The surface this binder covers is mostly helical: a greasy groove of leucine, valine and methionine side chains, edged by serine, threonine and glutamine, with a charged loop at one end. It belongs to a TetR-family transcriptional regulator from Actinomycetes, a class of bacterial proteins that typically bind DNA and respond to small molecules. The sequence modelled may be only one domain of the protein.

Target sequence: MTDDLTARARLRDATIALIAGGDKPTARSVASKAGVSIGLIRHHFGTMDGLLLACDEHIATLIRDAKNDAIRGPLPNVLETLREAGQDNILSYLAHRLTESTPGIDALVDQLAADAASYIQRAIDADLMNPVPNVPVAARMLTIYSLGSLVLAPHLKRLLNIDITADNLTAEPGVTDYVQVQLSLFSSLFTPTLLEQMSAQLEGKEE

The binder is a nanobody, a single small antibody domain that makes contact mainly through three loops, CDR1, CDR2 and CDR3. Its residues are numbered sequentially along the chain, not by an antibody scheme.

Starting binder sequence: QVQLQESGGGLVQAGGSLRLSCAASGNPLSLLLMGWYRQAPGKEREFVAAIIYDGKTYYADSVKGRFTISRDNAKNTVYLQMNSLKPEDTAVYYCASLFRSYWGQGTQVTVSS

The two are predicted to dock like this:
């Protein structure tokens, strides 16, 4: 019983690691990496597709459980939300899975877009962000652009010298140029109220 | 890391002018968005002005038209030109880096009536 539950988790975690590393998981490679018999995949998940669905749902659950409603800047940071979910390789895993339409992936993307819309509306209502047309559409576009950067991560590395999947984006060599352009593109959304709230954050970090 | 050093404060009569300077050094990422804040005795610190590396500026309504923020990127220095000063502008003025949450020691501005 305990070994059975541990084997299930080892198969799931091995699959996530293989996908995050860019490998196509097979029953053999997953069982080998998990250190369990190949027959346990059928036992726990039925099929390799069942295992992949379970991985997607596990990641979606981690992100949902880590949800934070705090407003920390003029726009939601979709990728940082994913990074904060606490699972190693979440961004690299999703970089490979976002090209699929599965119940877990679809639910995750829908939730991220809804969360982004809620964030934007709350920021506008609190005068922390200037209004934009059609908040739901703006949130969906922002979400798609942010998630699209994960799918295209190798090209961001080549063109901008940024590993967008890195744990600490601020340490990336290309980050200053990237942030400078992002500021220019979105600076019209800043309000005096947001800048005053950033002052309060500075007081808390003077230490 | 980022180091911020304000200068240029002092005593001035109402209607007068002062120019504050903030010499900044450190990680270029932290210097992309710089600002001035002020705190009067017994009051909360409030936003005065901010400037992005590309020169775009933001002002609190209370100073708009009287204060001008500027920057010299070659010297990593941010300026606050304060004209038409009022006694209500009396405060300690702080320079800040808004991305990495650094700020300076402050410089006193006192406007006498």
């Amino acid at each position: 019983m305990t070994d059975d539950l541990t084997a299930r988790a080892r198969l799931r975690d091995a699959t996530i690691a293989l996908i995050a590393g860019g490998d196509k998981p097979t029953a053999r490679s997953v069982a080998s990496k998990a250190g369990v018999s190949i027959g346990l995949i059928r036992h726990h998940f039925g099929t390799m597709d069942g295992l992949l669905l379970a991985c997607d749902e596990h990641i979606a659950t981690l992100i949902r459980d880590a949800k934070n409603d705090a407003i920390r800047g003029p726009l939601p940071n979709v990728l940082e939300t994913l990074r904060e979910a606490g699972q190693d390789n979440i961004l690299s895993y999703l970089a490979h899975r976002l090209t699929e339409s599965t119940p877990g992936i679809d639910a995750l993307v829908d939730q991220l877009a809804a969360d982004a819309a809620s964030y934007i509306q709350r920021a506008i209502d609190a005068d922390l962000m200037n209004p934009v047309p059609n908040v739901p559409v703006a949130a969906r576009m922002l979400t798609i652009y942010s998630l699209g950067s994960l799918v295209l991560a190798p090209h961001l590395k080549r063109l901008l010298n940024i590993d967008i999947t890195a744990d600490n984006l601020t340490a990336e060599p290309g980050v200053t140029d990237y942030v400078q352009v992002q500021l220019s593109l979105f600076s019209s959304l800043f309000t005096p109220t947001l800048l005053e709230q950033m002052s309060a954050q500075l007081e808390g970090k003077e230490e | 890391q980022v180091q911020l050093q304000e200068s240029g404060g002092g005593l001035v009569q109402a209607g007068g002018s002062l120019r504050l300077s903030c010499a900044a050094s450190g990680n270029p990422l932290s210097l992309l968005l710089m600002g001035w804040y002020r705190q009067a005795p017994g009051k909360e610190r409030e936003f005065v002005a901010a400037i992005i590396y590309d020169g775009k500026t933001y002002y609190a309504d209370s100073v708009k038209g009287r204060f001008t923020i500027s920057r010299d990127n070659a010297k990593n220095t941010v300026y606050l030109q304060m004209n038409s000063l009022k006694p209500e502008d009396t405060a300690v003025y702080y320079c800040a880096s808004l991305f990495r949450s650094y700020w300076g020691q402050g410089t006193q501005v006192t406007v006498s009536s």

Everything said here about structure and binding comes from computation, not from measurement, and whether any of these designs really binds is unknown.

In the starting model, CDR1 places L29 against target residues T170 and V179, and L32 against T176, V179 and Q180. CDR2 sets I52 on L183, Y53 on Q180, and K56 and Y58 on S187. Y58 also reaches F190 and L195, and its side chain hydrogen-bonds to the backbone of S187. From CDR3, L98 meets M198, F99 fills in against V179 and L183, and S101 lies on L202 and K205. The framework helps too: Y37 and F47 cover L195, R45 forms a salt bridge with E203, and W103 rests on the loop at L202, E203 and E206. This starting design is the first running best, and each variant below carries one edit to whatever design holds that place.

The first edit is D54N, in CDR2. In the running best, the binder's D54 comes only lightly near the target's S184. Asparagine is almost the same size as aspartate but carries no charge. Bearing the D54N substitution, the binder is predicted to bind the target less strongly, and the running best stays as it was. The model finds no placement of this variant that can be trusted, so there are no new contacts to read. The lost negative charge is a possible cause, since size hardly changes.

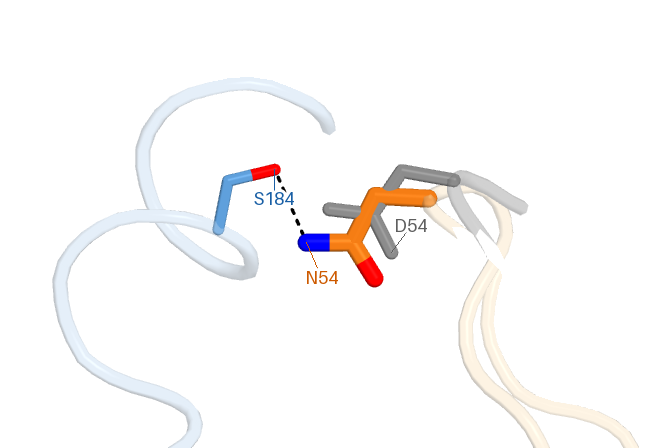
The D54N edit beside the target's S184, with the old side chain in gray, the new one in orange and the target residue in blue. Here and below, any dashes link polar atoms that lie close in one sampled model; a bond that most other predictions lack is treated as absent in the text.

The next edit, L98I, is in CDR3, where the binder's L98 sits against the target's M198. Leucine and isoleucine have the same atoms and the same greasy character, and differ only in where the side chain branches. Swapped into the running best, the L98I change is predicted to impair binding to the target severely, so L98 is kept. The variant has no reliable modelled pose. Polarity and size cannot account for so large a drop, which leaves side-chain shape as the likeliest suspect.

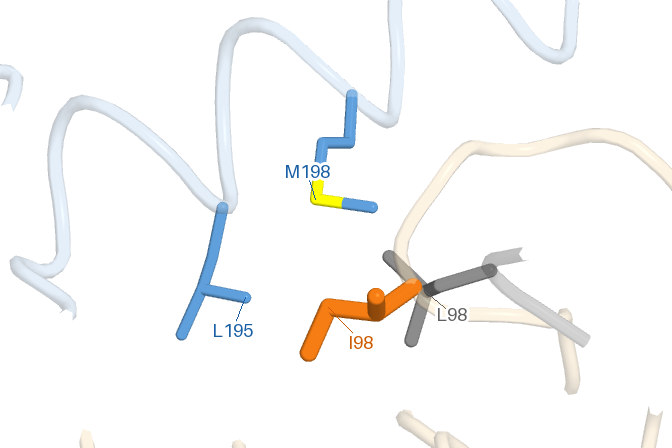
The L98I variant laid onto the earlier design's pose, near target residues L195 and M198.

A50V changes a small residue at the start of CDR2. The binder's A50 only grazes the target's L195, and valine adds bulk without adding polarity. A50V is predicted to weaken binding to the target by a wide margin, and the running best does not change. Again no dependable pose emerges. The extra bulk may not fit here, though a single substitution cannot settle that.

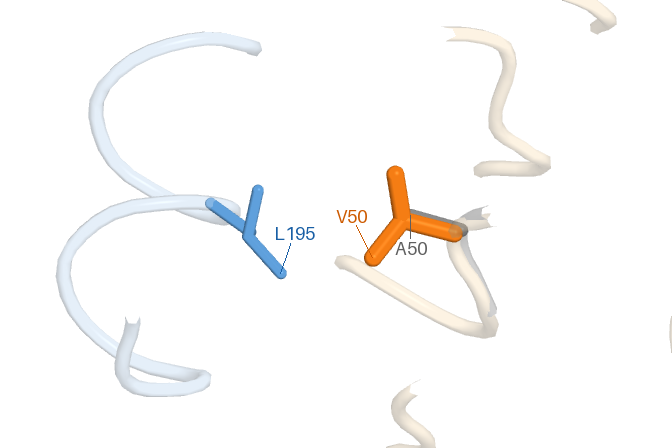
The A50V variant laid onto the earlier design's pose, beside the target's L195.

Y102R, near the end of CDR3, exchanges an aromatic ring for a long, positively charged side chain. The binder's Y102 has only slight contact with the target's L202, but E203 and E206 are close by, so a positive charge looks attractive on paper. In the Y102R variant, the binder's predicted hold on the target is essentially unchanged, and the edit is not carried forward. R102 lightly meets L202 and E206. Elsewhere L32 gains L183 but loses T176, Y37 no longer rests on L195, and K56 lets go of S187. Any benefit from opposite charges may be offset by these losses.

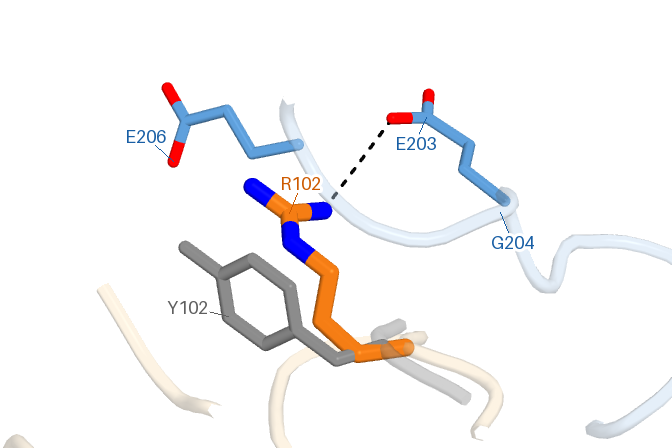
The Y102R edit near target residues E203, G204 and E206.

A50G returns to the alanine that grazes L195, this time making it smaller. Glycine has no side chain beyond a hydrogen. Bearing the A50G substitution, the binder is predicted to bind the target far less strongly, and A50 stays. This variant too lacks a credible pose. Since both a larger and a smaller residue fare badly, the position appears to tolerate little change in size in either direction.

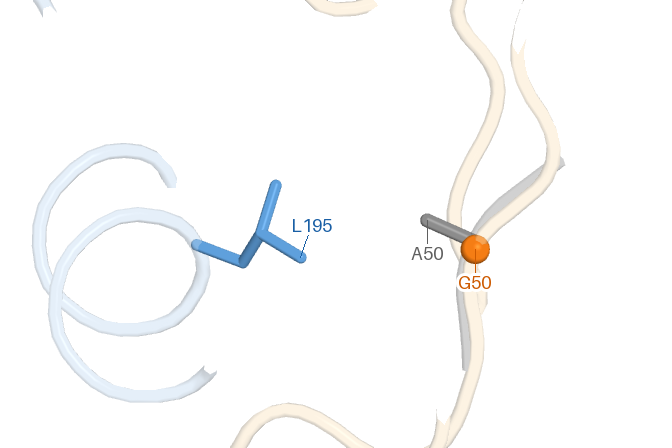
The A50G variant laid onto the earlier design's pose, beside the target's L195.

L33W puts the largest side chain of all into CDR1. The binder's L33 has minor contact with the target's F190 and M198, both greasy residues that a tryptophan might be expected to cover more fully. Swapped into the running best, the L33W change is predicted to impair binding to the target, and L33 is retained. The model gives no placement worth interpreting. A plausible reading is that the indole is too big for the space leucine occupies.

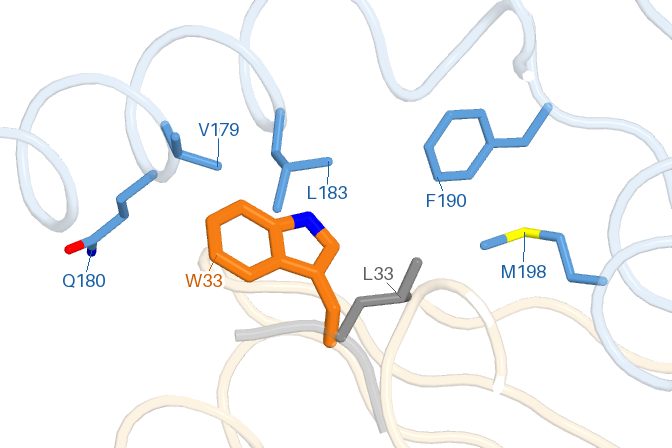
The L33W variant laid onto the earlier design's pose, near target residues V179, Q180, L183, F190 and M198.

S101G trims a CDR3 residue that does make contact: the binder's S101 lies against the target's L202 and K205. Glycine gives up the hydroxyl and nearly all of the side chain. S101G is predicted to strengthen binding to the target, and it becomes the new running best. G101 keeps only a faint contact with L202. Meanwhile L32 gains L183 and I52 gains S187, while Y58 no longer lies against S187, though its hydrogen bond to that residue's backbone remains. The smaller residue may let the rest of the interface settle better, even at the cost of its own contacts.

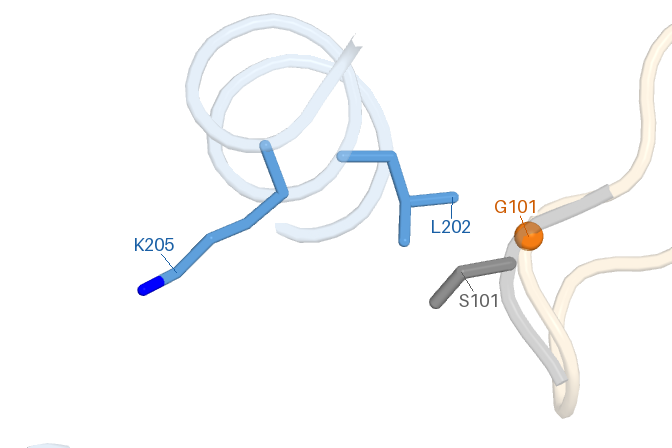
The S101G edit near target residues L202 and K205.

I52L, in CDR2, is tried on the design that now carries G101. There, the binder's I52 touches the target's L183 and S187. Like L98I, this edit only moves a branch point, in the opposite direction. In the I52L variant, the binder's predicted hold on the target is stronger, and the edit is carried forward. The contacts do not explain the gain: L52 keeps L183 but loses S187, and L98 separates from M198. Side-chain shape may matter here, but the model does not show how.

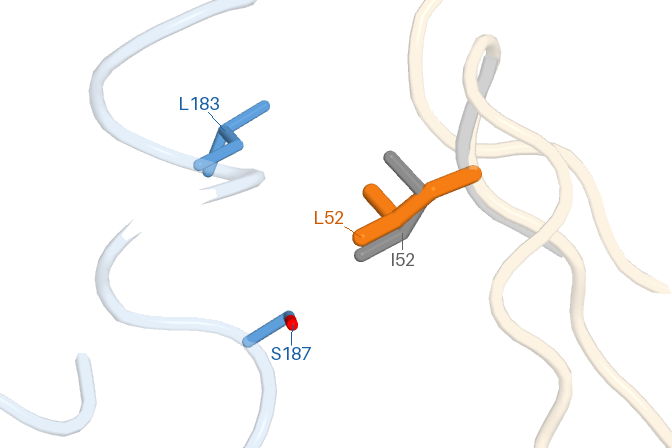
The I52L edit near target residues L183 and S187.

Y58W enlarges an aromatic residue in CDR2. In the running best, the binder's Y58 covers the target's F190 and L195, and its side chain hydrogen-bonds to the backbone of S187. Tryptophan has no hydroxyl but offers a broader ring system. Bearing the Y58W substitution, the binder is predicted to bind the target more strongly, and W58 joins the running best. The hydrogen bond disappears, while W58 lies against S187, F190 and L195, and F99 regains L183. An aromatic side chain without the hydroxyl seems to suit this largely greasy patch.

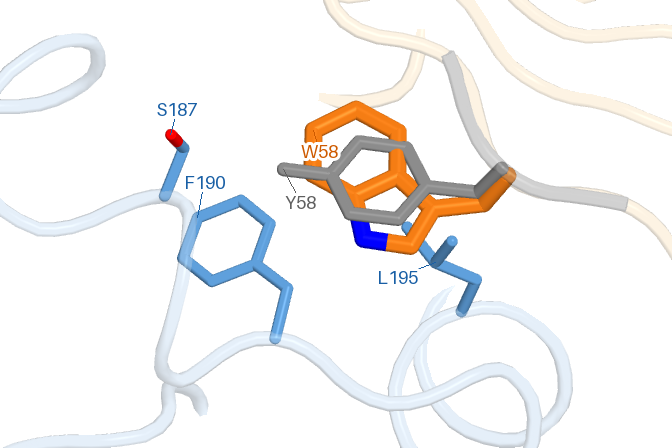
The Y58W edit near target residues S187, F190 and L195.

F99L keeps a CDR3 position greasy but removes its ring. The binder's F99 sits firmly against the target's V179 and L183. Swapped into the running best, the F99L change is not predicted to alter binding to the target appreciably, and F99 is kept. L99 has weaker contact with both V179 and L183, while L98 regains M198. That recovered contact may make up for the thinner one, and the ring itself does not appear essential.

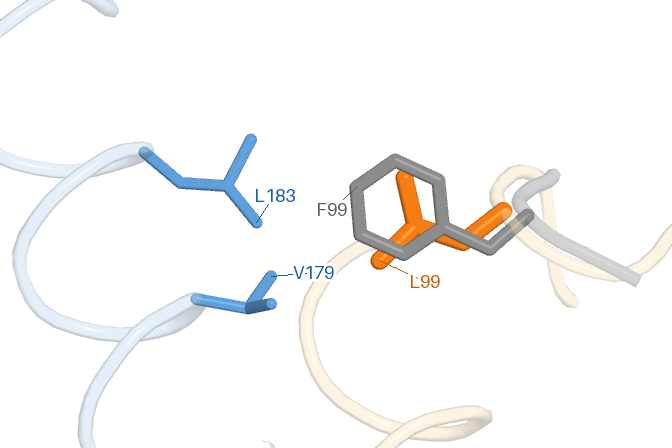
The F99L edit near target residues V179 and L183.

W58N goes back to the tryptophan that covers S187, F190 and L195, and replaces it with a small, polar side chain. Asparagine can form hydrogen bonds but offers little greasy surface. W58N is predicted to weaken binding to the target drastically, so W58 remains. No trustworthy pose is found. The likely reason is the loss of a large aromatic side chain facing F190 and L195.

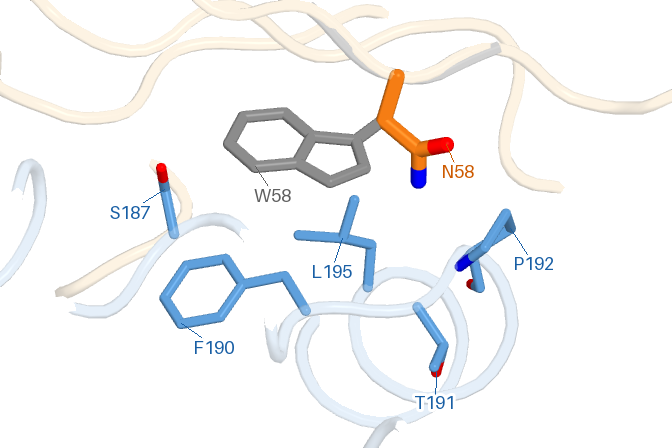
The W58N variant laid onto the earlier design's pose, near target residues S187, F190, T191, P192 and L195.

Y53W swaps one aromatic for another in CDR2, where the binder's Y53 lies against the target's Q180. In the Y53W variant, the binder's predicted hold on the target is about the same, and the edit is not adopted. Yet the contacts look richer: the W53 side chain hydrogen-bonds to S184 and to the backbone of Q180 while still covering Q180, and K56 regains S187. More listed contacts do not always mean a stronger predicted binder, and nothing in the model explains why these add so little.

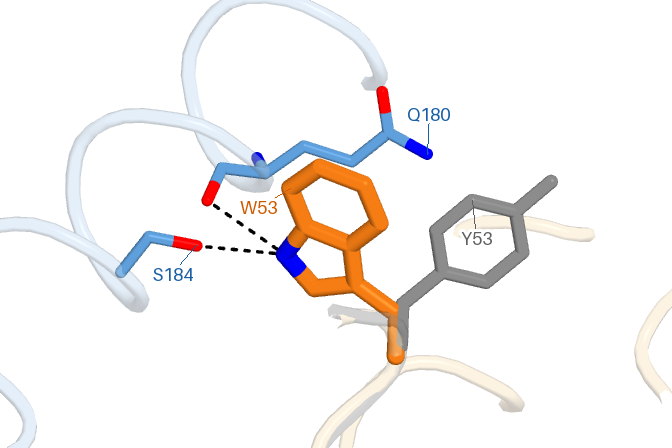
The Y53W edit near target residues Q180 and S184.

L52Y revisits the leucine that rests on the target's L183. Tyrosine brings a ring and a hydroxyl, both larger and more polar than what they replace. Bearing the L52Y substitution, the binder is predicted to bind the target much less strongly, and L52 stays. Y52 does find partners, touching L183 and S184, with its side chain hydrogen-bonding to the backbone of Q180. But L32 loses both V179 and L183. The bulkier residue probably disturbs its greasy neighbor, and one new hydrogen bond does not compensate.

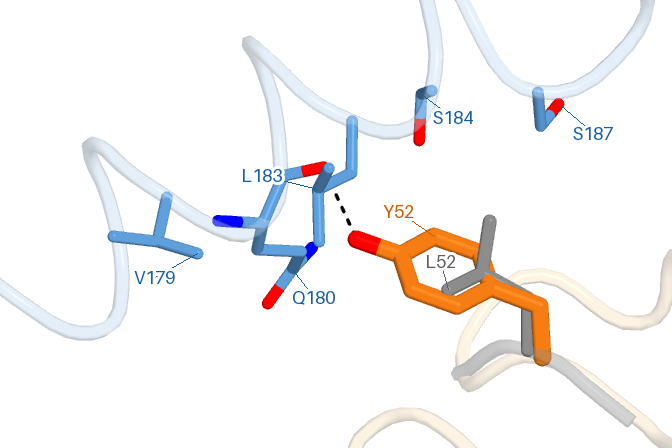
The L52Y edit near target residues V179, Q180, L183, S184 and S187.

G101W fills the position where glycine now sits. The binder's G101 only skims the target's L202, E203 and G204, so there seems to be surface to gain. Swapped into the running best, the G101W change is predicted to impair binding to the target, and G101 is kept. W101 covers M198, Q201 and L202, but F99 loses L183. Bulk here probably gains local contact at the expense of the core, which fits with the earlier move from serine to glycine.

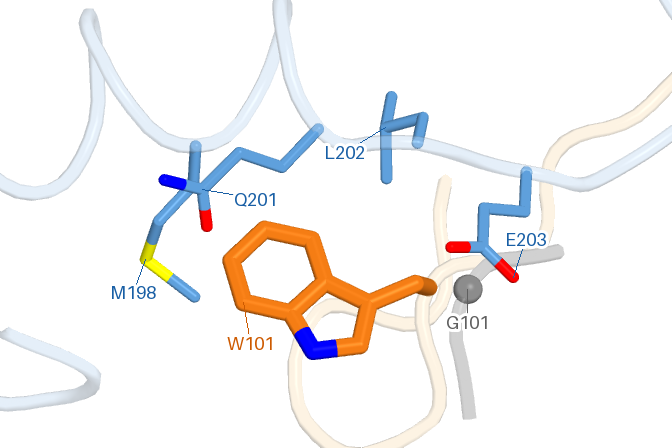
The G101W edit near target residues M198, Q201, L202 and E203.

F99E places a negative charge where the binder's F99 meets the target's V179 and L183. F99E is predicted to weaken binding to the target, and the running best holds. E99 has only slight contact with L183 and M198, although K56 regains S187. Charge is a poor match for greasy neighbors, which is the probable cause. It also agrees with leucine being tolerated at the same position.

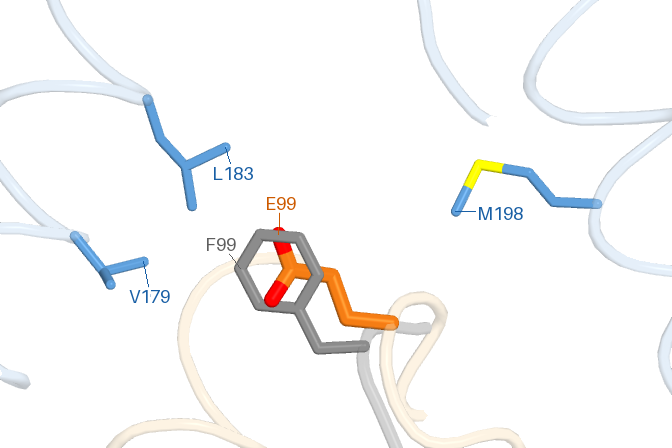
The F99E edit near target residues V179, L183 and M198.

W58F tests a smaller aromatic where W58 covers S187, F190 and L195. In the W58F variant, the binder's predicted hold on the target is practically unchanged, and W58 stays in place. F58 keeps F190 and L195 but gives up S187. Those two greasy contacts may therefore matter more than the one with the serine.

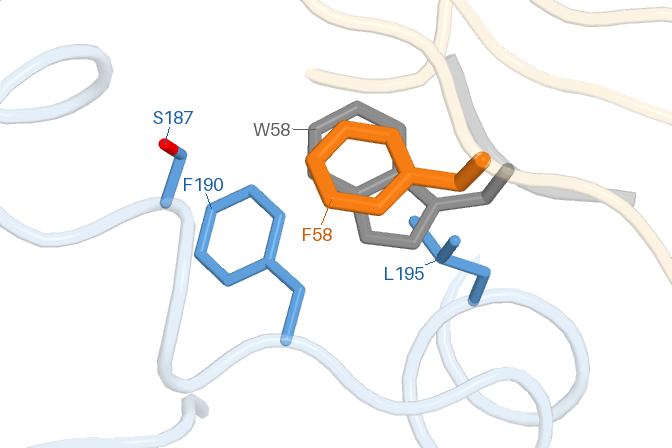
The W58F edit near target residues S187, F190 and L195.

The overall best is thus the starting design with S101G, I52L and Y58W, and it is predicted to bind far more strongly than the start.

Final binder sequence: QVQLQESGGGLVQAGGSLRLSCAASGNPLSLLLMGWYRQAPGKEREFVAAILYDGKTWYADSVKGRFTISRDNAKNTVYLQMNSLKPEDTAVYYCASLFRGYWGQGTQVTVSS

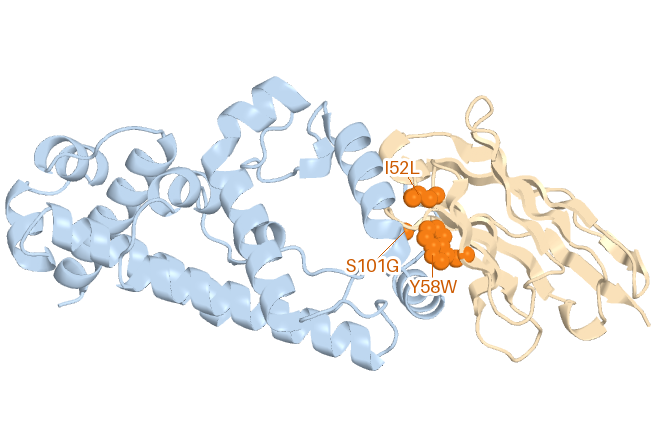
The whole final complex, with the target in pale blue, the binder in pale orange and the side chains that differ from the start as orange spheres.

The model of this final complex is only moderately confident. In it, L29, L32, L52 and F99 line the greasy groove around V179 and L183, W58 covers F190 and L195, and F47 rests on P192, L195 and E196. Y37 hydrogen-bonds through its side chain to the backbone of L195, D54 hydrogen-bonds to S184, and Y102 and W103 lie along the end loop.

For this target, then, the predictions favor a greasy center. Position 52 wants leucine, ahead of isoleucine and well ahead of tyrosine. Position 99 accepts phenylalanine or leucine but not a negative charge. Position 58 wants a large aromatic: tryptophan and phenylalanine look equivalent, tyrosine somewhat worse and asparagine very poor. Position 101 is best left small, with glycine ahead of serine and tryptophan a step back. A50, L98, L33 and D54 are best left alone, given the changes tried, though the lack of reliable poses leaves the reasons uncertain. Positions 53 and 102 are more forgiving, at least of tryptophan and arginine respectively. L29, L32, Y37, F47 and W103 also carry contacts, but no edit tests them. Above all, the predictions warn against buying a new contact at the edge, even a hydrogen bond, by disturbing the greasy residues at the center.